# Side-chain swaps in a minibinder for a Zobellella Hpt protein

The target is an Hpt domain-containing protein from Zobellella.

Target sequence: MTDWHNLQSRLPLLDRSRLAHLRQDLGVEVVKGLLTLFIEDIRQQRQEVAQAFADRDYVRLSHSCHSLKSVCGSYGVLRCQFLSEKLEAAGRREDSERVSAMTPVLLQGLEALLEEMANEVGGG

Starting binder: MRGMSREELERKYEETAEIIRRLYEVLREKYPDSDSEEYEELRELIDYLMRSLSKLRKLIEKMAQ

Folding the sequences together gives this model.
Amino acid sequence: MTDWHNLQSRLPLLDRSRLAHLRQDLGVEVVKGLLTLFIEDIRQQRQEVAQAFADRDYVRLSHSCHSLKSVCGSYGVLRCQFLSEKLEAAGRREDSERVSAMTPVLLQGLEALLEEMANEVGGG
Amino acid sequence: MRGMSREELERKYEETAEIIRRLYEVLREKYPDSDSEEYEELRELIDYLMRSLSKLRKLIEKMAQ
């Protein structure tokens, strides 16, 4: 019943050791550019998910979650990738109970992710 | 990216292209063999950025005279 909620809470929101390795390979300024692009993309997709959920539009919701899964996967942000994958599947099945339970958790996770990434850009 | 001026889109295009170029340099210099997890991670990041670059190019072309 709540296995997905427990699993997501144990996944890292942001992989800081990967960021450190990227900074070593690419330099601080290049990584700031990467994070800025990611923040813009995530912010847009979070807004799309929230709107689709408010409209009860499961097709649009699943499409936005699919995009989020891909973006999160590219940056290795496992918690939000996991949540996006599960919500995409729930939307495709029109599983209104899971959509209602998972969407607020994904939106909160994305907001927390955005805050942490903004700190990394500003701190750096 | 909606609502951006042509100048802003062009700047973002150039920034994205520079990041891609830097990623290819790192792949060539540090991960010449394509069988490492690090290679695959950088490759996926490049693929994502290339798709973003393609979208930016299309938007800029729509704004062309």

Every structure and binding outcome here comes from computation, not measurement.

## Glutamine in place of Tyr48, isoleucine in place of Ser52

On the binder's second helix, Tyr48 hydrogen-bonds to target Asp41 and rests against Val71, Ser74 and Tyr75, while binder Ser52 has no regular partner. What happens when both change?

Result: The pair is predicted to be strongly deleterious. No reliable complex emerges, so the blame cannot be divided.

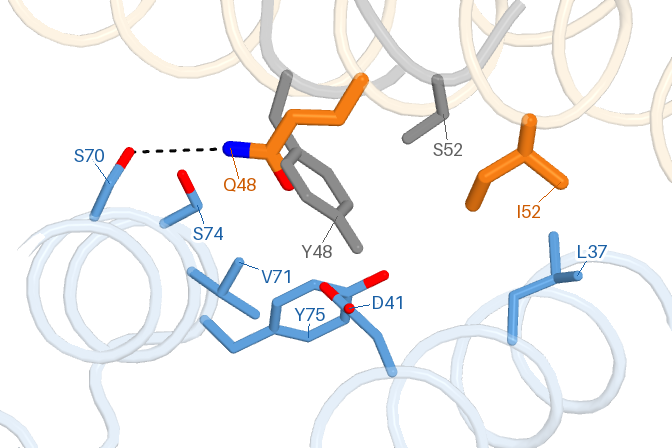
Swaps at binder positions 48 and 52 near target Asp41, Val71 and Tyr75, with old side chains gray, new ones orange and target residues blue. The close-ups each come from a single predicted structure, whose polar contacts are dashed; the description keeps to bonds found in a majority of the models.

## Glutamate in place of Tyr24, glutamine in place of Tyr48

What if losing Tyr48's ring is instead paired with changing binder Tyr24, a first-helix residue outside the interface?

Result: This variant is predicted to be deleterious. Gln48 hydrogen-bonds to target Ser70 but gives up Asp41 and Tyr75, and binder Glu24 finds no partner. Binder Val26 and Tyr31 also lose target Asp25 and His21, respectively. The thinner interface may explain the decline.

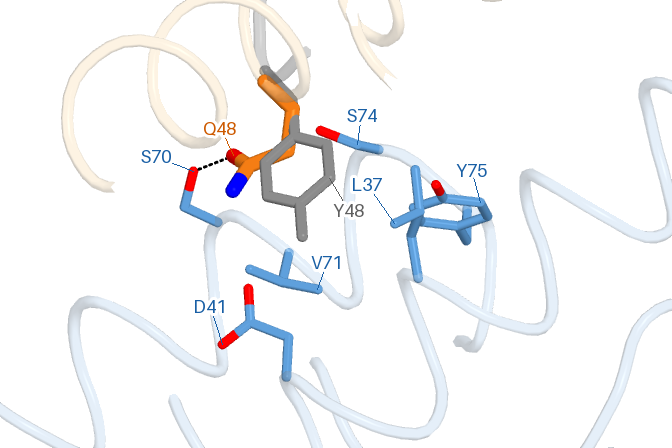
Glutamine in place of binder Tyr48, near target Asp41, Ser70 and Tyr75.

## Serine in place of Thr16, phenylalanine in place of Tyr31, tryptophan in place of Glu44, asparagine in place of Leu49

The binder's loop residue Tyr31 hydrogen-bonds to target His21 and Asp25, and its Leu49 meets target Leu34. Thr16 grazes target Leu37, and Glu44 skims target Gly73 and Ser74. How does replacing all four fare?

Result: The predicted effect is strongly deleterious, with no dependable placement of the binder. Losing Tyr31's hydroxyl and making position 49 polar are both plausible causes.

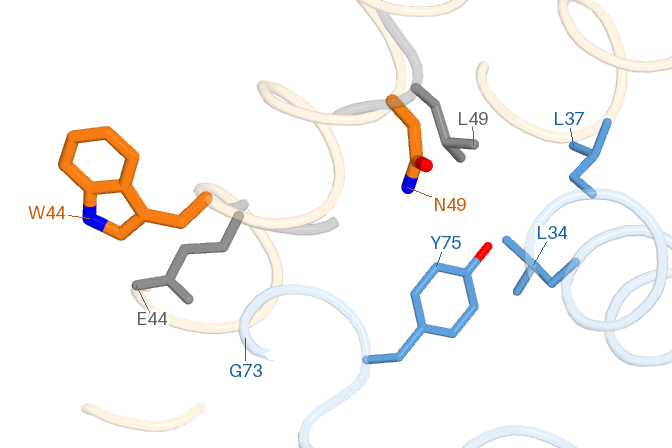
Swaps at binder positions 44 and 49, overlaid on the earlier pose near target Leu34 and Gly73.

## Histidine in place of Ile19

Ile19, on the binder's first helix, nestles against target Val30, Gly33 and Leu34. Does histidine suit that spot?

Result: Histidine is predicted to be strongly deleterious, leaving no convincing complex. A polar ring probably fits poorly on this shallow, nonpolar patch.

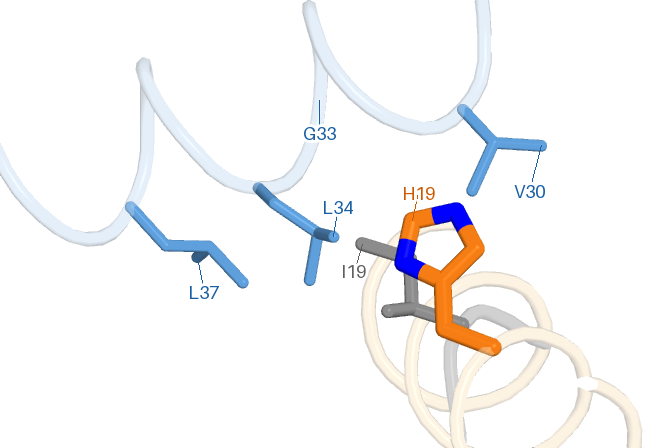
Histidine in place of binder Ile19, beside target Val30, Gly33 and Leu34.

## Leucine in place of Arg6

Arg6 lies early in the binder's first helix, without lasting target contact. What does leucine do there?

Result: The swap is predicted to be neutral. Leu6 also stays off the target, which likely explains the indifference.

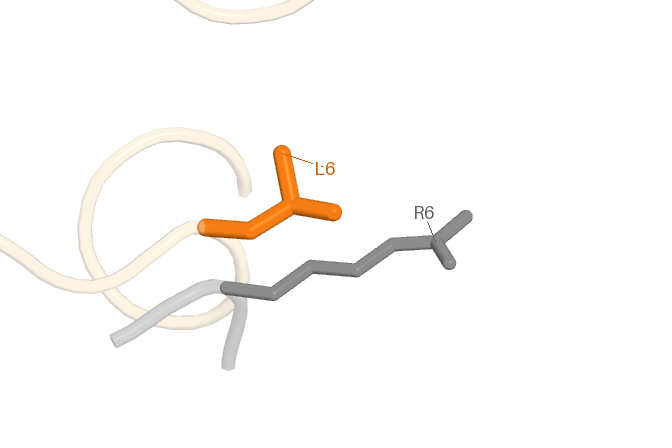
Leucine in place of binder Arg6, with no target residue near enough to draw.

## Valine in place of Glu41, glutamine in place of Tyr48

On the binder's second helix, Glu41 leans on target Arg18, while Tyr48 spans target Asp41, Val71, Ser74 and Tyr75. How do smaller side chains compare?

Result: Together they are predicted to be deleterious. Val41 only brushes the target, and Gln48 keeps target Val71 and Ser74 but loses Asp41 and Tyr75. Binder Val26 and Tyr31 again release target Asp25 and His21, so reduced contact is a likely cause.

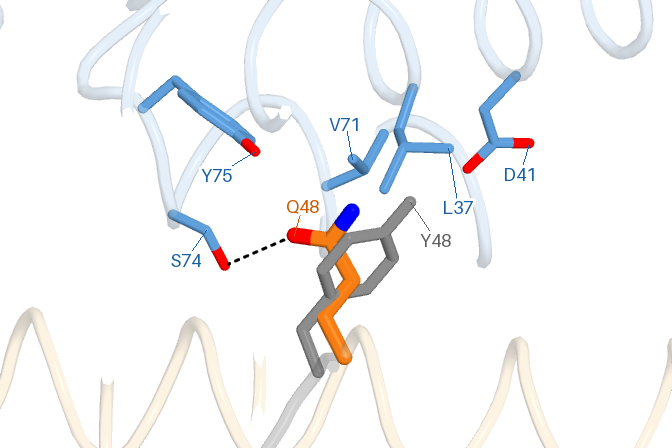
Glutamine in place of binder Tyr48, near target Val71, Ser74 and Tyr75.

## Arginine in place of Lys55

Lys55, on the binder's second helix, has no consistent target partner. Does a different positive side chain matter?

Result: Arginine is predicted to be neutral, despite forming a salt bridge with target Asp41. Exposed charge pairs often gain little over contact with water, which may apply here. The starting design remains the running best.

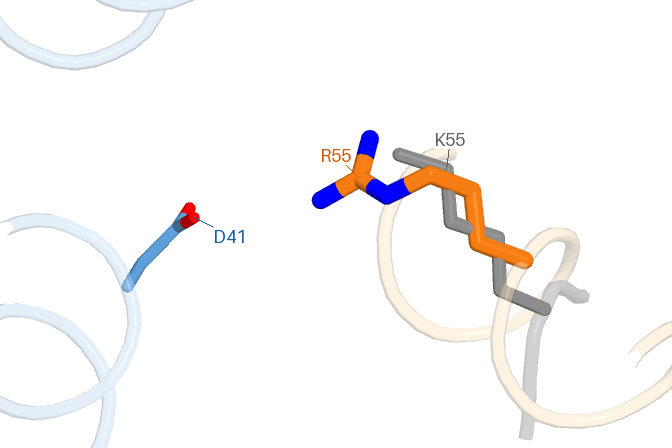
Arginine in place of binder Lys55, with target Asp41.

## Isoleucine in place of Leu23 and Leu45, arginine in place of Glu37, glutamine in place of Tyr48

Binder Leu23 touches target Leu26, and Leu45 sits against target Leu34, Ser74 and Tyr75. Glu37 has no steady partner, while Tyr48 covers the patch around target Val71. What does this combination bring?

Result: It is predicted to be beneficial and becomes the running best. Ile23 keeps target Leu26, which binder Leu42 now also reaches, and Ile45 meets target Leu22, Leu34 and Tyr75. Gln48 contacts target Ser70 and Val71, binder Arg37 stays free, and binder Tyr31 loses target His21. Better packing over the target's leucines may be responsible, though no swap is isolated.

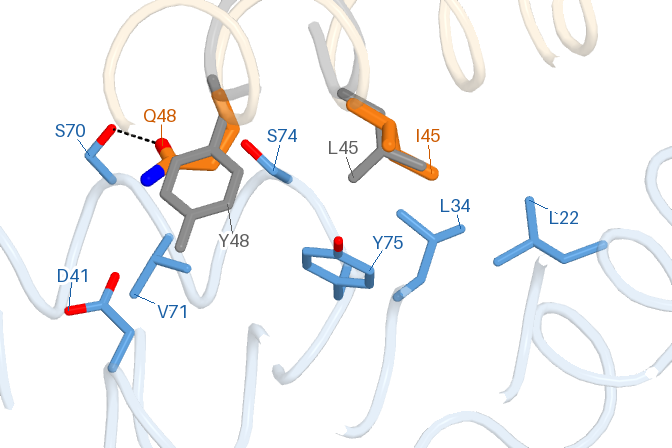
Swaps at binder positions 45 and 48, near target Leu22, Leu34, Ser70 and Tyr75.

## Leucine in place of Glu15

Glu15, on the binder's first helix, holds no steady contact with the target. What if it becomes nonpolar?

Result: Leucine is predicted to be beneficial and is carried forward. It settles against target Leu37, while binder Ile19 regains contact with target Val30. The swap probably extends the hydrophobic interface.

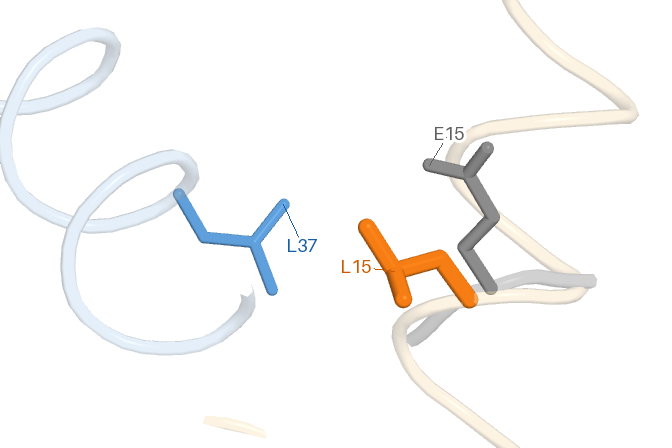
Leucine in place of binder Glu15, beside target Leu37.

## Histidine in place of Ile19, alongside Leu15

Binder Ile19 covers target Val30, Gly33 and Leu34, now with a leucine one helical turn away. How does histidine fare in this setting?

Result: The change is predicted to be strongly deleterious. The binder sits differently, and His19 has no stable target contact, again suggesting that this patch prefers a nonpolar partner.

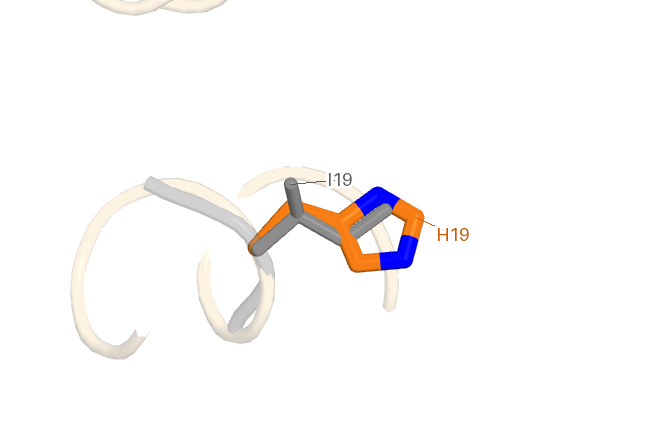
Histidine in place of binder Ile19, with the old binder overlaid on the variant's pose and no target residue near enough to draw.

## Valine in place of Arg2, alanine in place of Val26, aspartate in place of Glu41, isoleucine in place of Leu49

Binder Arg2 grazes target Gln44, and Val26 rests on target Asp25 and Leu26. Glu41 forms a salt bridge with target Arg18, and Leu49 touches target Leu34. What comes of trimming or reshaping them?

Result: The set is predicted to be strongly deleterious, with no trustworthy bound arrangement. Shorter side chains at 26 and 41 may fall short of their partners, but the cause is unresolved.

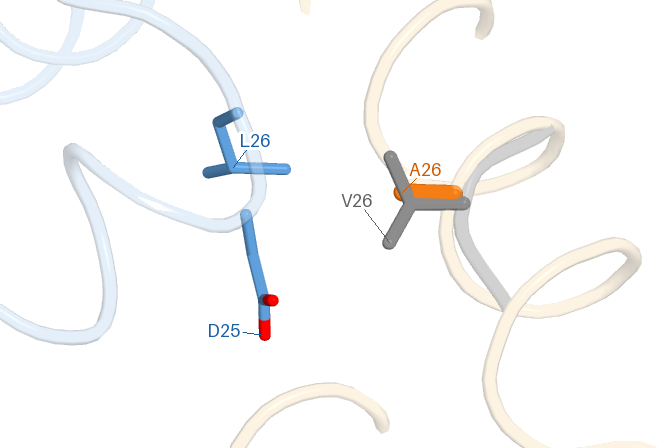
Alanine in place of binder Val26, overlaid on the earlier pose near target Asp25 and Leu26.

## Isoleucine in place of Arg22, Glu40 and Ser52, asparagine in place of Leu49

Binder Arg22 and Leu49 lie against target Val30 and Leu34, respectively. Ser52 just reaches target Asp41, and binder Glu40 has no regular partner. Does redistributing nonpolar surface help?

Result: This variant is predicted to be strongly deleterious and cannot be placed reliably. Both variants containing Asn49 fare badly, hinting that an amide suits target Leu34 poorly, though neither tests it alone.

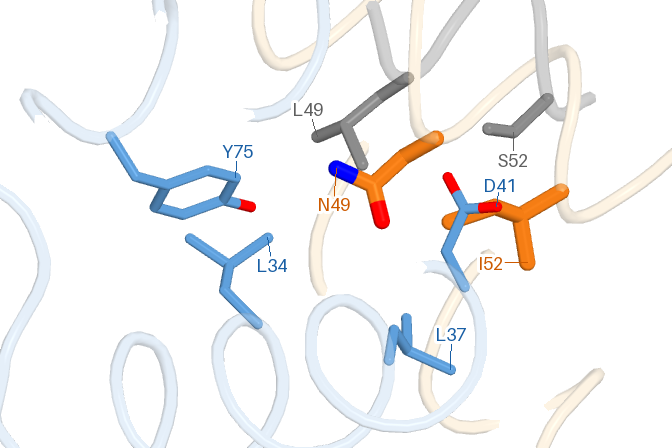
Swaps at binder positions 49 and 52, near target Leu34, Leu37 and Asp41.

## Histidine in place of Ile19, arginine in place of Lys55

Binder Ile19 occupies the patch around target Gly33, while Lys55 remains unpartnered. How do these swaps behave together?

Result: The pairing is predicted to be strongly deleterious, yielding no credible complex. Histidine is the likely cause, given its effect alone.

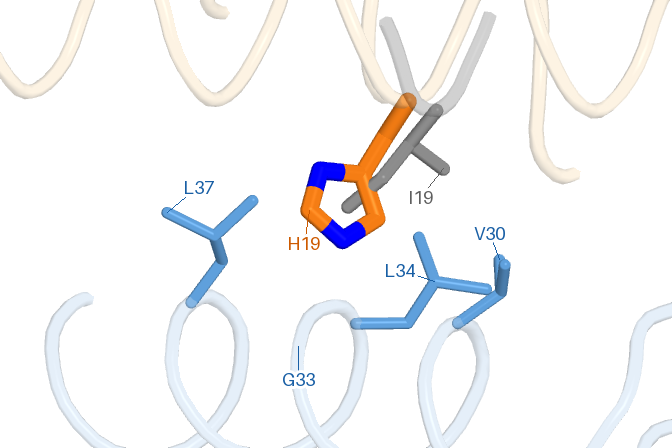
Histidine in place of binder Ile19, near target Val30, Gly33, Leu34 and Leu37.

## Asparagine in place of Glu44

Glu44, on the binder's second helix, now has a backbone hydrogen bond with target Ser74. What does a shorter, uncharged residue change?

Result: The predicted effect is neutral, and Glu44 stays. Asn44 only skims target Ser74, but binder Gln48 gains contact there, perhaps compensating.

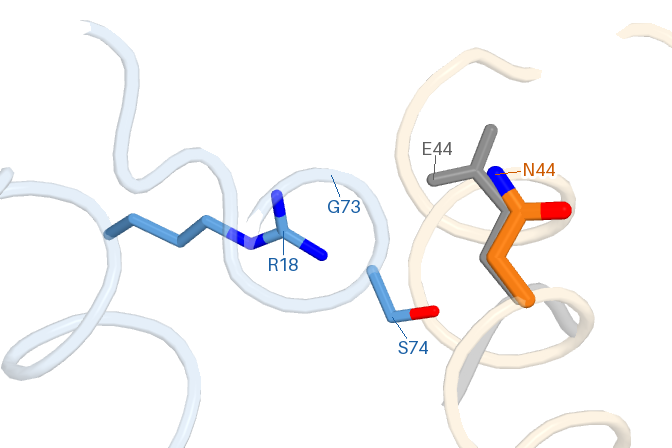
Asparagine in place of binder Glu44, near target Arg18, Gly73 and Ser74.

## Methionine in place of Arg51

Arg51, on the binder's second helix, hydrogen-bonds to target Ser70. Can a long, uncharged side chain serve?

Result: Methionine is predicted to be strongly deleterious, and the binder's position becomes uncertain. Losing the charge or polar tip may matter, but the contacts cannot settle why.

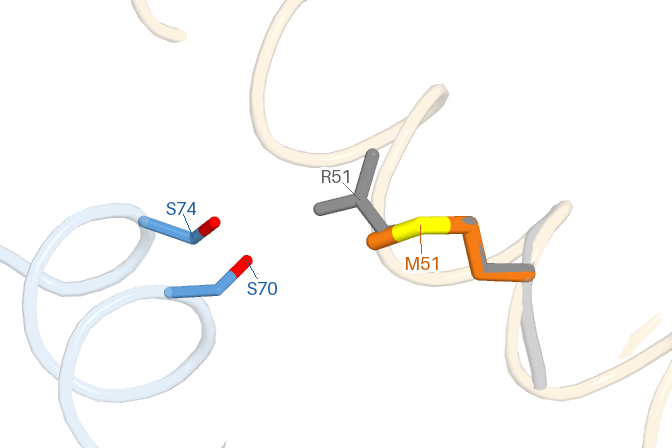
Methionine in place of binder Arg51, overlaid on the earlier pose near target Ser70 and Ser74.

## Valine in place of Glu41, arginine in place of Lys55

Binder Glu41 lies along target Arg18 and pairs with its charge, while Lys55 has no lasting contact. What follows from changing both?

Result: The pair is predicted to be beneficial and joins the running best. Val41 rests on target Arg18 without the salt bridge, and Arg55 finds no steady partner. Binder Glu44 gains a hydrogen bond to target Ser74, and binder Ile45 renews contact with target Leu34.

Meanwhile, binder Leu42 and Arg51 lose target Leu26 and Ser70, respectively, and binder Arg37 approaches the like-charged target Arg18. These mixed changes do not clearly explain the gain.

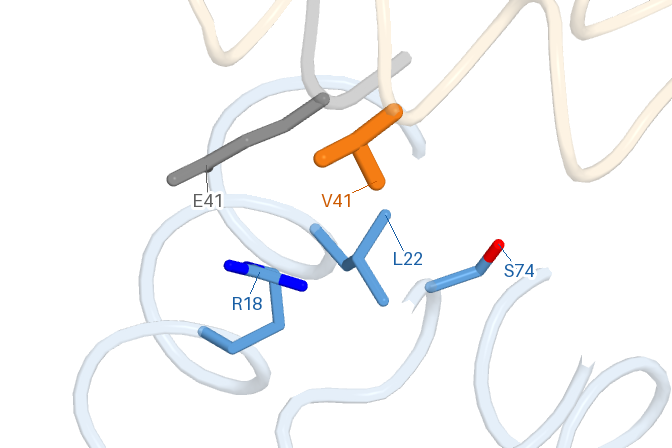
Valine in place of binder Glu41, near target Arg18, Leu22 and Ser74.

## Leucine in place of Ile45

Binder Ile45 sits among target Leu22, Leu34 and Tyr75. What happens when the original leucine returns?

Result: The reversal is predicted to be strongly deleterious. Leu45 keeps target Leu22 and Tyr75 but trades Leu34 for Ser74. Leucine does reach Leu34 in the starting design, so isoleucine's branching probably fits better in these particular surroundings.

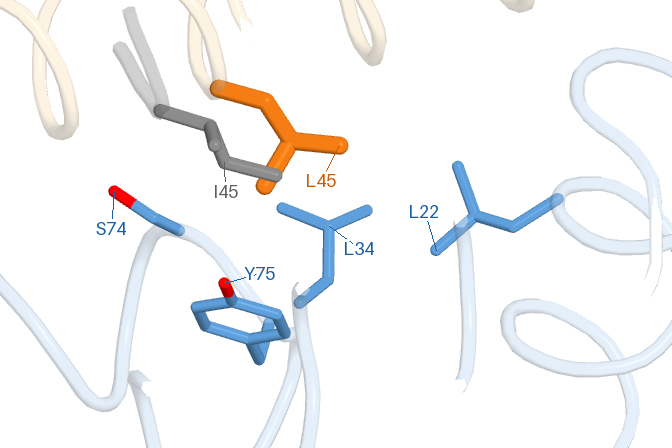
Leucine in place of binder Ile45, among target Leu22, Leu34, Ser74 and Tyr75.

## Leucine in place of Ile23, isoleucine in place of Val26, methionine in place of Gln48, arginine in place of Leu49

Binder Ile23 and Val26 share target Leu26, with Val26 also touching target Asp25. Gln48 contacts target Val71 and Ser74, and Leu49 meets target Leu34. How does this set compare?

Result: It is predicted to be strongly deleterious, with no well-defined complex. Placing arginine's charge against target Leu34 is a plausible cause, though the other swaps may contribute.

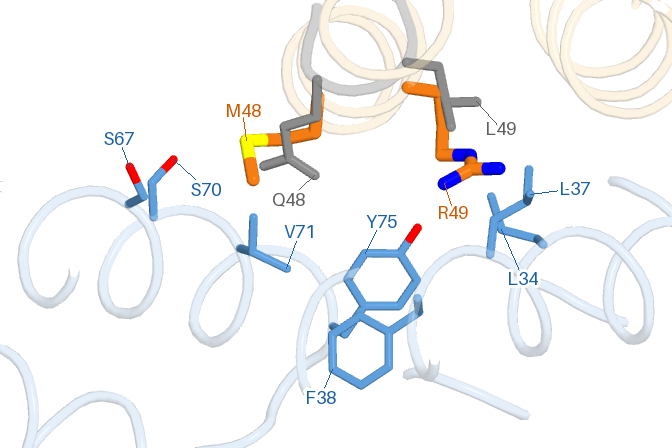
Swaps at binder positions 48 and 49, overlaid on the earlier pose near target Leu34, Val71 and Tyr75.

## The overall best and what the target favors

The best design carries Leu15, Ile23, Arg37, Val41, Ile45, Gln48 and Arg55, and its predicted interface is far better than the starting one.

Final binder: MRGMSREELERKYELTAEIIRRIYEVLREKYPDSDSREYEVLREIIDQLMRSLSRLRKLIEKMAQ

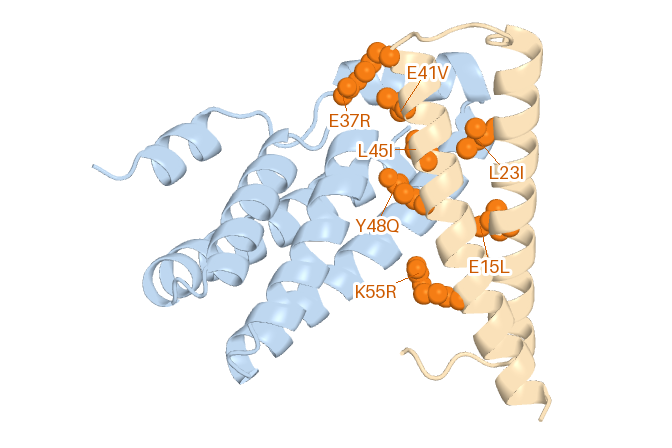
The final complex, with the target pale blue, the binder pale orange and side chains that differ from the start as orange spheres.

The predictions favor a nonpolar binder face over target Leu22, Leu26, Val30, Leu34 and Leu37. Single swaps support leucine at binder position 15 and isoleucine at 19 and 45. Binder Ile23, Val26 and Leu49 complete that face, though they are tested only in combinations.

Around this core, the modelled interface uses hydrogen bonds from binder Tyr31 to target Asp25, and from binder Glu44 and Gln48 to target Ser74, although asparagine serves about as well at 44. Arginine is favored over methionine at 51, even though its bond to target Ser70 does not persist. Salt bridges appear less decisive than nonpolar fit.

The predictions argue against histidine at binder position 19, leucine at 45 in the final setting and, more tentatively, polar or charged side chains at 49.